# Reshaping a nanobody against a Minwuia DUF167 protein

The target was a DUF167 domain-containing protein from an unclassified Minwuia, possibly a single domain of it. The site combined a charged strand, two helical segments and adjoining loops.

Target sequence: MLLHLHVSPGASRSRVEDWRTDPDGTQRLRVRVAAPPEKGKANRAVIRLLADVLNVAPRDIEVVRGEISRAKTVQIAGAEAELRRLLPPQPPSGAQ

Starting nanobody: QVQLVESGGGLVQPGRSLRLSCAASGYTFSRDVDAWYRQAPGKQRELVASIGPLDMTNYADSVKGRFTISRDNGKNTVYLQMNSLKPEDTAVYYCNVGNRDYWGQGTQVTVSS

Computed backbone of the complex, before any changes:
């Protein structure tokens, strides 16, 4: 499963938030992490948070785009329908 | 078979509070996401709040700071505490468990002067 994220580092607590739609129509799941903004630390914190939320191993999650960007894409191994049961409900595309 | 029973709705004045409950049977509460939706007359059903793994909660902007979702997995029950109710909160409220296409009858909330 590909999952598009907006990552905010330097938060007080790591958590999955809600879906937001970028101006180009891309839906991104907002995620806050308690890690500092340094590249490797924020990405490891995102992987650990998602692994805990999705009940998968950290090795099942890979940052495949946006390694140095707040706008990231991760690849997650597993059945998409089962993984989506563990994420906040995604709004329909094009909803305002 | 999953069965959902929403309760706790009613007619209240603006600024008052209500607590909604959703009892589920045929479904074992787990790490899955549970949610409250609402539907006002002539509008589409909209997400109000969700609670997911690690009890992470999310809210529609229109209810943030006023509504709180919670759950008791030992009782297979999801709650919505609604404080500082406004007329625009008037709707039928539905719970959803496990992100499934499964809906109860809902509970009517009416906020009127």
């Amino acid at each position: 499963m590909l999952l598009h994220l907006h990552v905010s580092p330097g938060a007080s607590r790591s958590r999955v938030e809600d879906w937001r739609t970028d101006p180009d129509g891309t839906q991104r799941l907002r995620v806050r992490v308690a890690a500092p903004p340094e590249k490797g630390k924020a990405n490891r914190a995102v992987i650990r948070l998602l692994a805990d939320v999705l009940n998968v191993a950290p090795r099942d999650i890979e940052v495949v785009r946006g390694e140095i960007s707040r706008a990231k894409t991760v690849q997650i191994a597993g059945a998409e329908a089962e993984l989506r049961r563990l994420l906040p409900p995604q709004p329909p595309s094009g909803a305002q | 078979q999953v069965q959902l029973v929403e309760s706790g709705g009613g007619l209240v004045q603006p600024g008052r509070s209500l607590r909604l409950s959703c009892a589920a049977s045929g479904y074992t509460f787990s790490r899955d996401v549970d949610a409250w939706y609402r539907q006002a007359p002539g509008k589409q059903r909209e997400l109000v709040a969700s609670i997911g793994p690690l009890d992470m909660t999310n809210y529609a902007d229109s209810v943030k700071g006023r509504f709180t979702i919670s759950r008791d997995n030992g009782k297979n029950t999801v709650y919505l505490q609604m404080n500082s109710l406004k007329p625009e909160d008037t709707a039928v409220y539905y719970c959803n468990v496990g992100n499934r296409d499964y809906w109860g009858q809902g509970t009517q909330v009416t906020v009127s002067s």

On the target, the strand ran from Arg15 to Arg20, the helices presented Asp52 to Leu54 and Arg84 to Leu86, and a loop carried Leu87, Pro88 and Pro89. Numbering is sequential along each chain, not by an antibody scheme.

Every structure and binding outcome here was computed, and none was measured. Each candidate changed the incumbent, the best nanobody so far, and was compared with it.

## 1. p.Asp101Glu

Binder Asp101, in CDR3, had no consistent target contact. Lengthening it to glutamate was predicted to destabilize the complex severely. No reliable pose emerged, and the contacts offered no explanation.

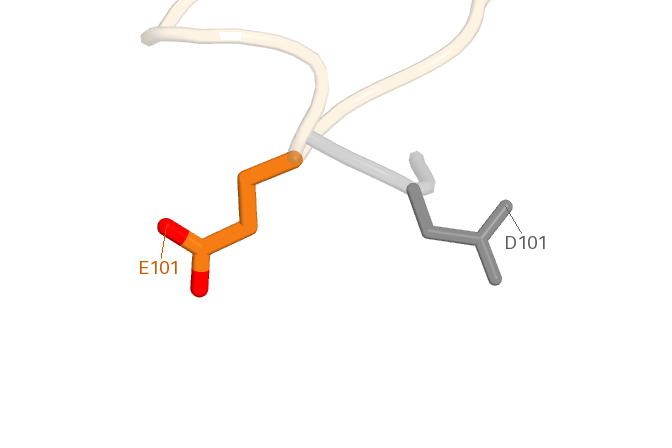
p.Asp101Glu overlaid on the incumbent's pose, with the old side chain gray, the new one orange and no target residue (otherwise blue) near enough to draw. In every panel, a dashed line is a polar contact in that particular model; only those that persist from model to model count as bonds in the text.

## 2. p.Pro53Ile

In CDR2, binder Pro53 rested against target Val53 and Leu86. With isoleucine there, the nanobody was predicted to bind far worse and could not be placed confidently. In this background, the loop may have depended on proline's rigidity.

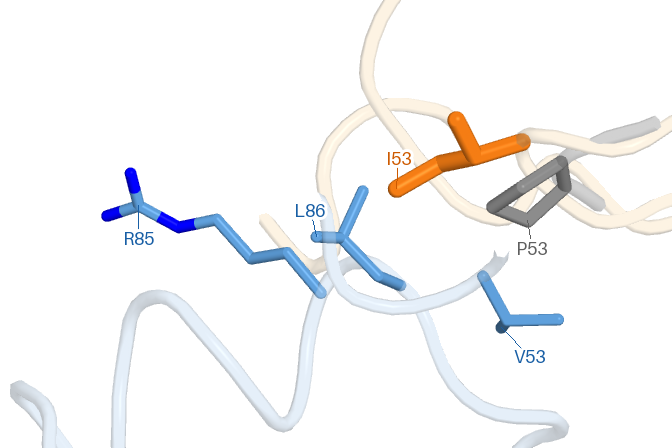
p.Pro53Ile overlaid on the incumbent's pose, beside target Val53, Arg85 and Leu86.

## 3. p.Arg31Tyr

Binder Arg31, in CDR1, hydrogen-bonded to the backbone of target Asp52 and Val53. The tyrosine candidate was far inferior by the score, and its pose was uncertain. Arginine's long, positive side chain probably suited the carbonyls at this helix end better than a neutral ring did.

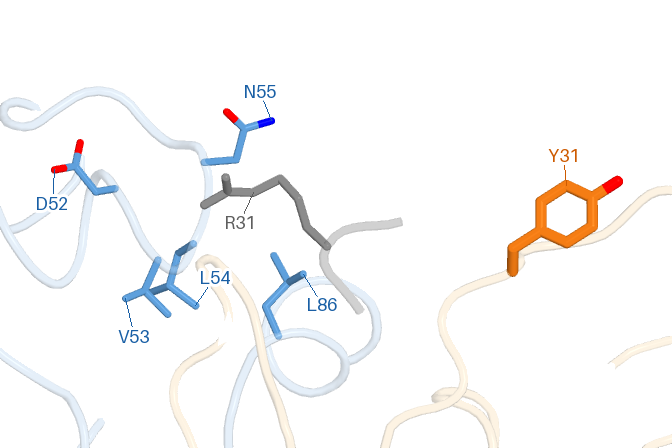
p.Arg31Tyr overlaid on the incumbent's pose, near target Asp52, Val53 and Asn55.

## 4. p.Ser50Asp

Binder Ser50, in CDR2, lay against target Pro89. Predicted binding fell sharply with aspartate, and no dependable pose remained. Burying a carboxylate beside a nonpolar ring was probably costly.

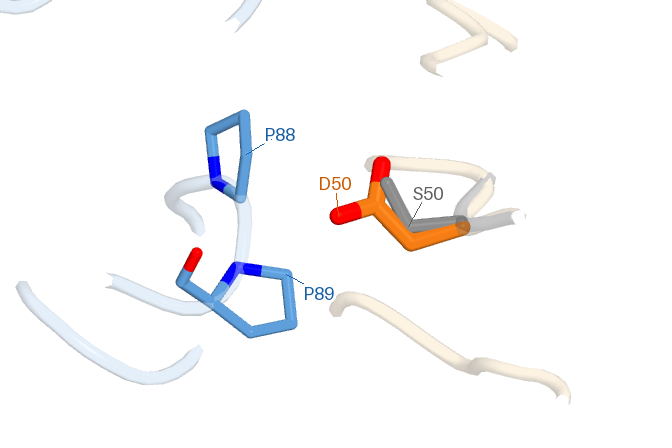
p.Ser50Asp overlaid on the incumbent's pose, by target Pro88 and Pro89.

## 5. p.Leu54Gln

The binder's CDR2 Leu54 only grazed target Asp52 and Val53. The glutamine candidate was predicted to bind worse and lacked a convincing pose. Nonpolar character may have mattered, though so faint a contact explained little.

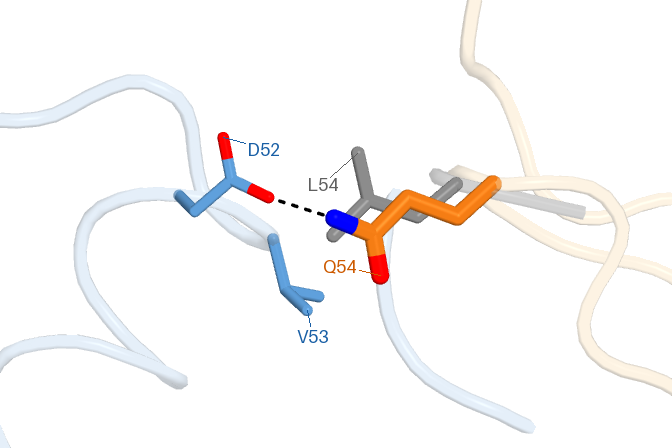
p.Leu54Gln beside target Asp52 and Val53.

## 6. p.Thr57Glu

Binder Thr57, in CDR2, used its backbone to hydrogen-bond with target Arg15. Glutamate left the score about level, so the incumbent stayed. Glu57 held no lasting contact, while binder Leu54 gained packing with target Val53, and binder Met56 with target Leu87. The gains may have offset the loss.

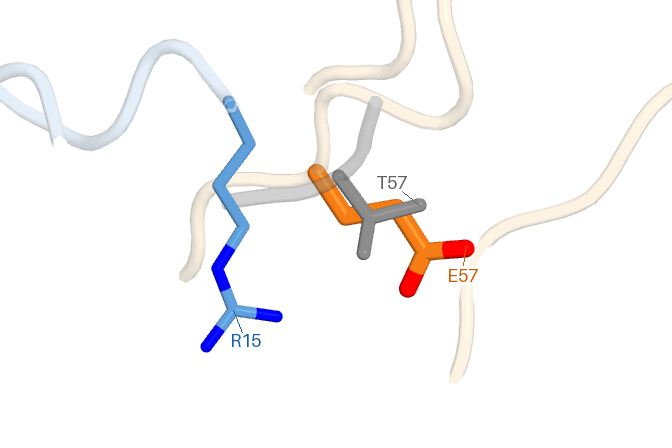
p.Thr57Glu near target Arg15.

## 7. p.Ser50Arg

Binder Ser50, which touched target Pro89, became arginine. This was predicted to destabilize the complex greatly, leaving the pose unresolved. Since both charges had fared badly, the position probably needed something small and neutral.

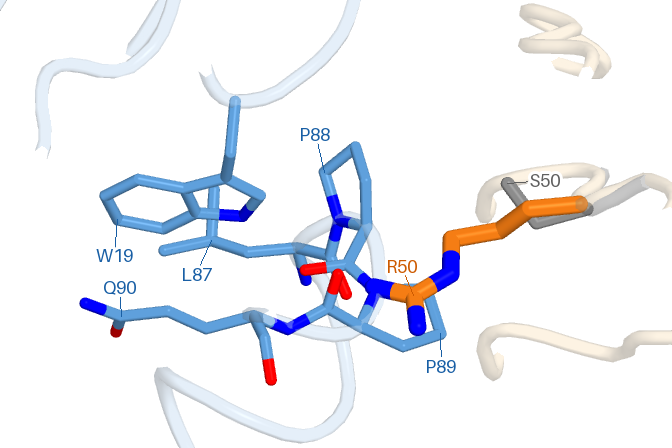
p.Ser50Arg overlaid on the incumbent's pose, among target Trp19, Leu87, Pro88, Pro89 and Gln90.

## 8. p.Asn58Val

Binder Asn58, in CDR2, hydrogen-bonded to the backbone of target Glu17 and Asp18 and leaned on Glu17. The valine candidate was predicted to bind better and became the incumbent.

Val58 packed against target Glu17, Asp18 and Pro88, and the binder's framework Tyr37 now reached target Pro89. A compact nonpolar group between strand and loop was apparently worth more than the hydrogen bonds, for which water can compete.

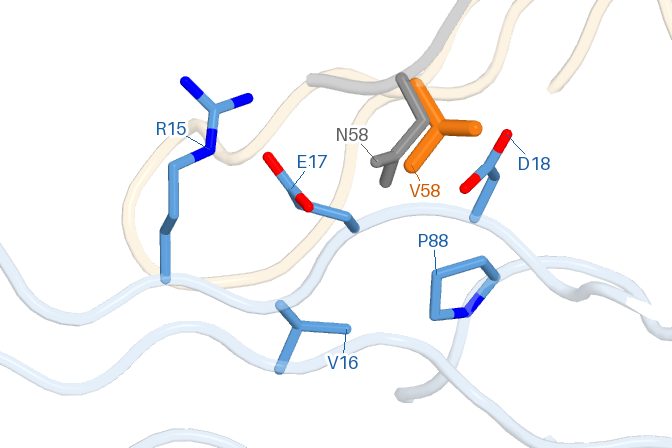
p.Asn58Val with target Glu17, Asp18 and Pro88.

## 9. p.Pro53Phe

Phenylalanine replaced binder Pro53, which still contacted target Val53 and Leu86. The result was inferior by the score. The ring merely brushed target Asp52 and Val53. Binder Arg31 gained contact with target Asn55 but lost its bond to target Val53, while binder Val33 and Asn99 lost packing with target Arg85 and Pro89, respectively. The ring was probably too bulky to seat.

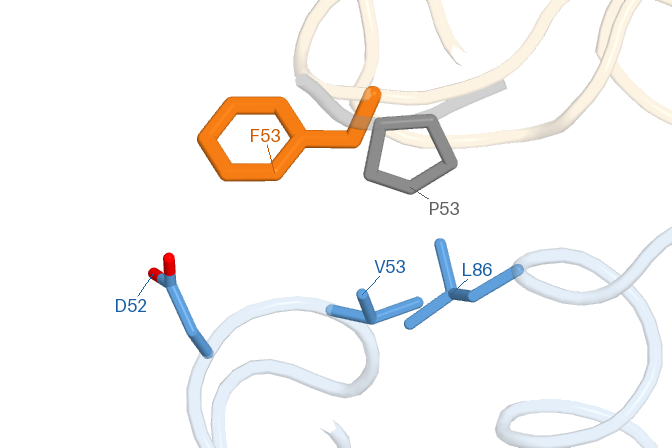
p.Pro53Phe beside target Asp52, Val53 and Leu86.

## 10. p.Val58Tyr

Binder Val58 bridged target Glu17, Asp18 and Pro88. Exchanging it for tyrosine was predicted to weaken binding. Tyr58 kept only the Asp18 contact, and the salt bridge from binder Asp61 to target Arg20 disappeared. The space seemed better matched to a small branched group.

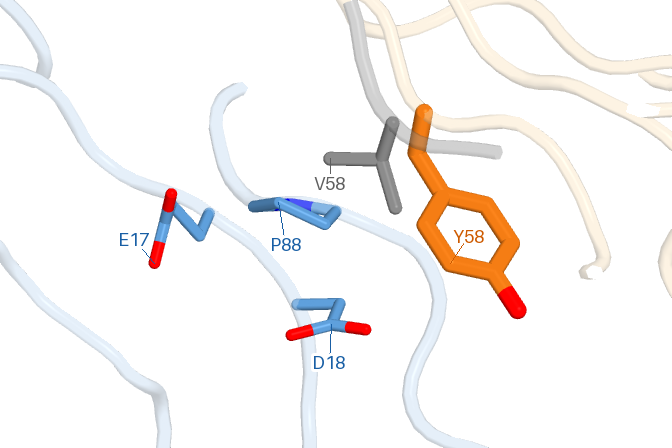
p.Val58Tyr near target Glu17, Asp18 and Pro88.

## 11. p.Arg31Ile

Isoleucine replaced binder Arg31, the hydrogen-bond donor to the backbone of target Asp52 and Val53. This candidate was predicted to bind far worse and had no trustworthy pose. Like tyrosine, isoleucine lacked arginine's reach and charge, either of which may have mattered.

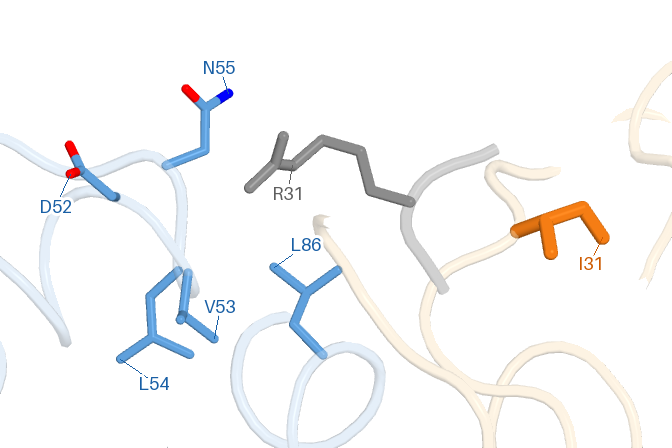
p.Arg31Ile overlaid on the incumbent's pose, near target Asp52, Val53 and Asn55.

## 12. p.Gly98Ser

Binder Gly98, in CDR3, scarcely reached target Arg85. Serine made no appreciable difference to the score and was not kept. It did pack against Arg85, but so small a contact apparently added little.

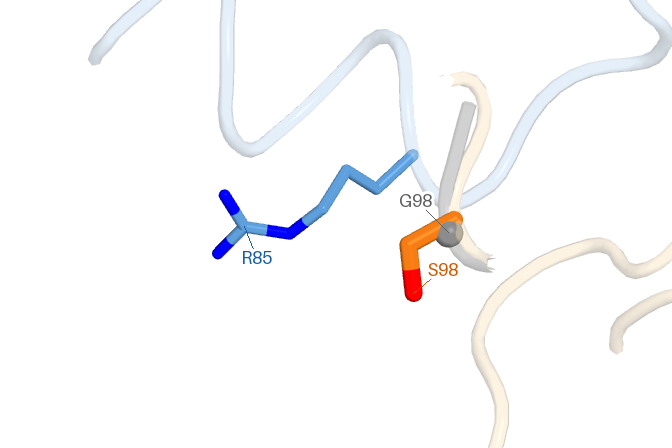
p.Gly98Ser beside target Arg85.

## 13. p.Gly52Ile/p.Leu54Met

In the binder's CDR2, Gly52 had no regular target partner, and Leu54 skimmed target Asp52 and Val53. Together, the changes were predicted to stabilize the complex, and both were carried forward.

Ile52 packed against target Val16 and Pro88, and Met54 against target Asp52. Binder Asp32 reached target Leu86, while binder Asn99 gained packing with target Arg85 and a hydrogen bond to its backbone. Binder Arg31 and Val33 lost their hydrogen bonds to the target backbone. Added nonpolar burial plausibly outweighed those losses, but neither change could be credited alone.

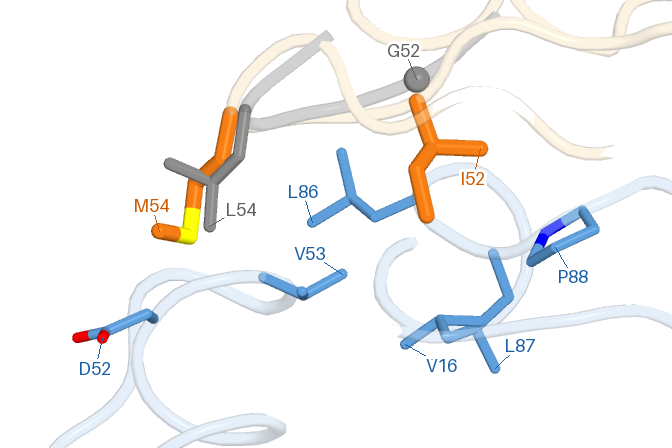
p.Gly52Ile/p.Leu54Met with target Val16, Asp52, Val53 and Pro88.

## 14. p.Asp101Glu

Binder Asp101, still without a steady target contact, was lengthened in the new background. The candidate was far inferior by the score. Glu101 did form a salt bridge with target Arg85, but binder Arg100 shifted from that residue to target Pro89, and binder Asp32 lost target Leu86. With glutamate poor in both backgrounds, the shorter aspartate may have supported the shape of CDR3.

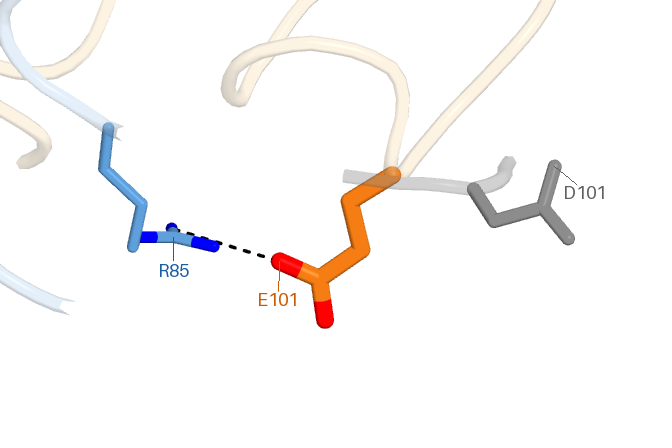
p.Asp101Glu near target Arg85.

## 15. p.Pro53Ile

Binder Pro53, against target Val53 and Leu86, again became isoleucine, now between Ile52 and Met54. This candidate was superior by the score and took over as incumbent.

Ile53 packed against target Val53 alone. Binder Arg31 recovered its bond to the backbone of target Asp52 and touched target Asn55, and binder Val33 regained its backbone bond with target Arg85. Binder Asp32 and Val33 left target Leu86, and binder Met54 left target Asp52. The same change had been severely unfavorable at the start, so the intervening CDR2 changes had probably altered what the loop could accommodate.

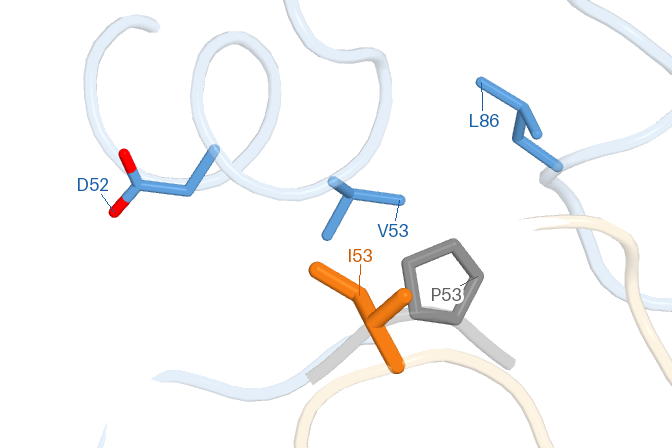
p.Pro53Ile beside target Asp52, Val53 and Leu86.

## 16. p.Asp32Val

Binder Asp32, in CDR1, lay against target Arg85. Valine there was predicted to destabilize the complex greatly. Val32 kept that contact, and binder Met56 even gained one with target Val53, so packing did not explain the result. Losing a negative charge beside target Arg85, with binder Arg100 also close, may have been responsible.

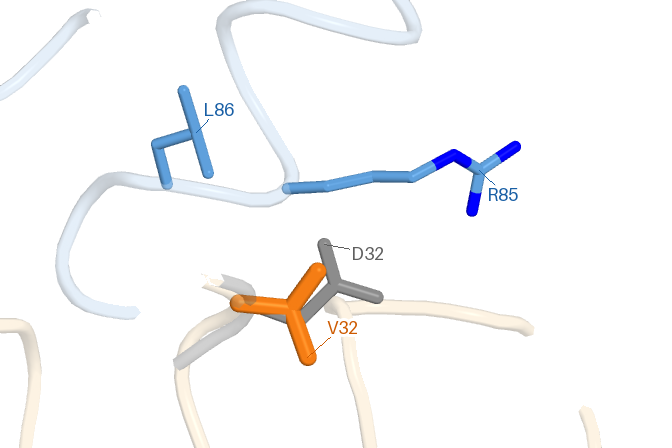
p.Asp32Val with target Arg85 and Leu86.

## What the predictions favored

The best design was candidate 15, carrying p.Gly52Ile/p.Pro53Ile/p.Leu54Met/p.Asn58Val. It was predicted to bind far better than the start, with a confidently modelled interface.

Final nanobody: QVQLVESGGGLVQPGRSLRLSCAASGYTFSRDVDAWYRQAPGKQRELVASIIIMDMTVYADSVKGRFTISRDNGKNTVYLQMNSLKPEDTAVYYCNVGNRDYWGQGTQVTVSS

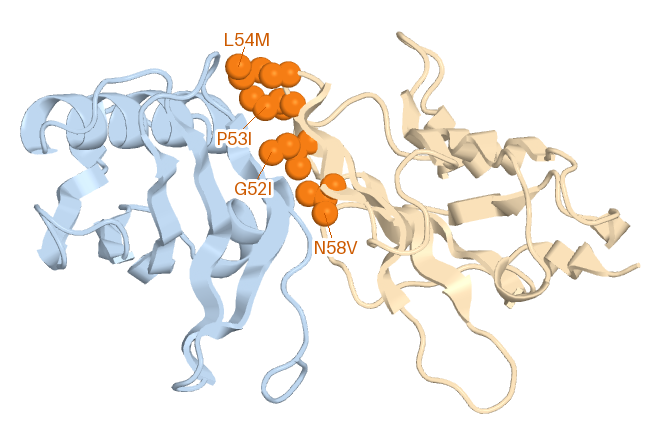
The final complex, with the target pale blue, the binder pale orange and side chains that differ from the start as orange spheres.

The predictions favored an aliphatic CDR2: compact Val58 between the target's strand and Pro88, and Ile52, introduced alongside Met54, against target Val16, Leu87 and Pro88. Binder Ile53 suited target Val53 only in the remodelled loop. Binder Met56 covered target Arg15 and Val16, while binder Tyr37, Leu47 and a small, neutral Ser50 met target Pro89.

Around that packing, the favored binder kept long, positive Arg31 at the helix end, acidic Asp32 beside target Arg85, and aspartate at 101, with its Val33 and Asn99 hydrogen-bonded to the target backbone. On the binder, the predictions argued against charge at 50, aromatic bulk at 53 or 58, glutamine at 54, hydrophobic replacements at 31 or 32, and glutamate at 101, even when it made a salt bridge.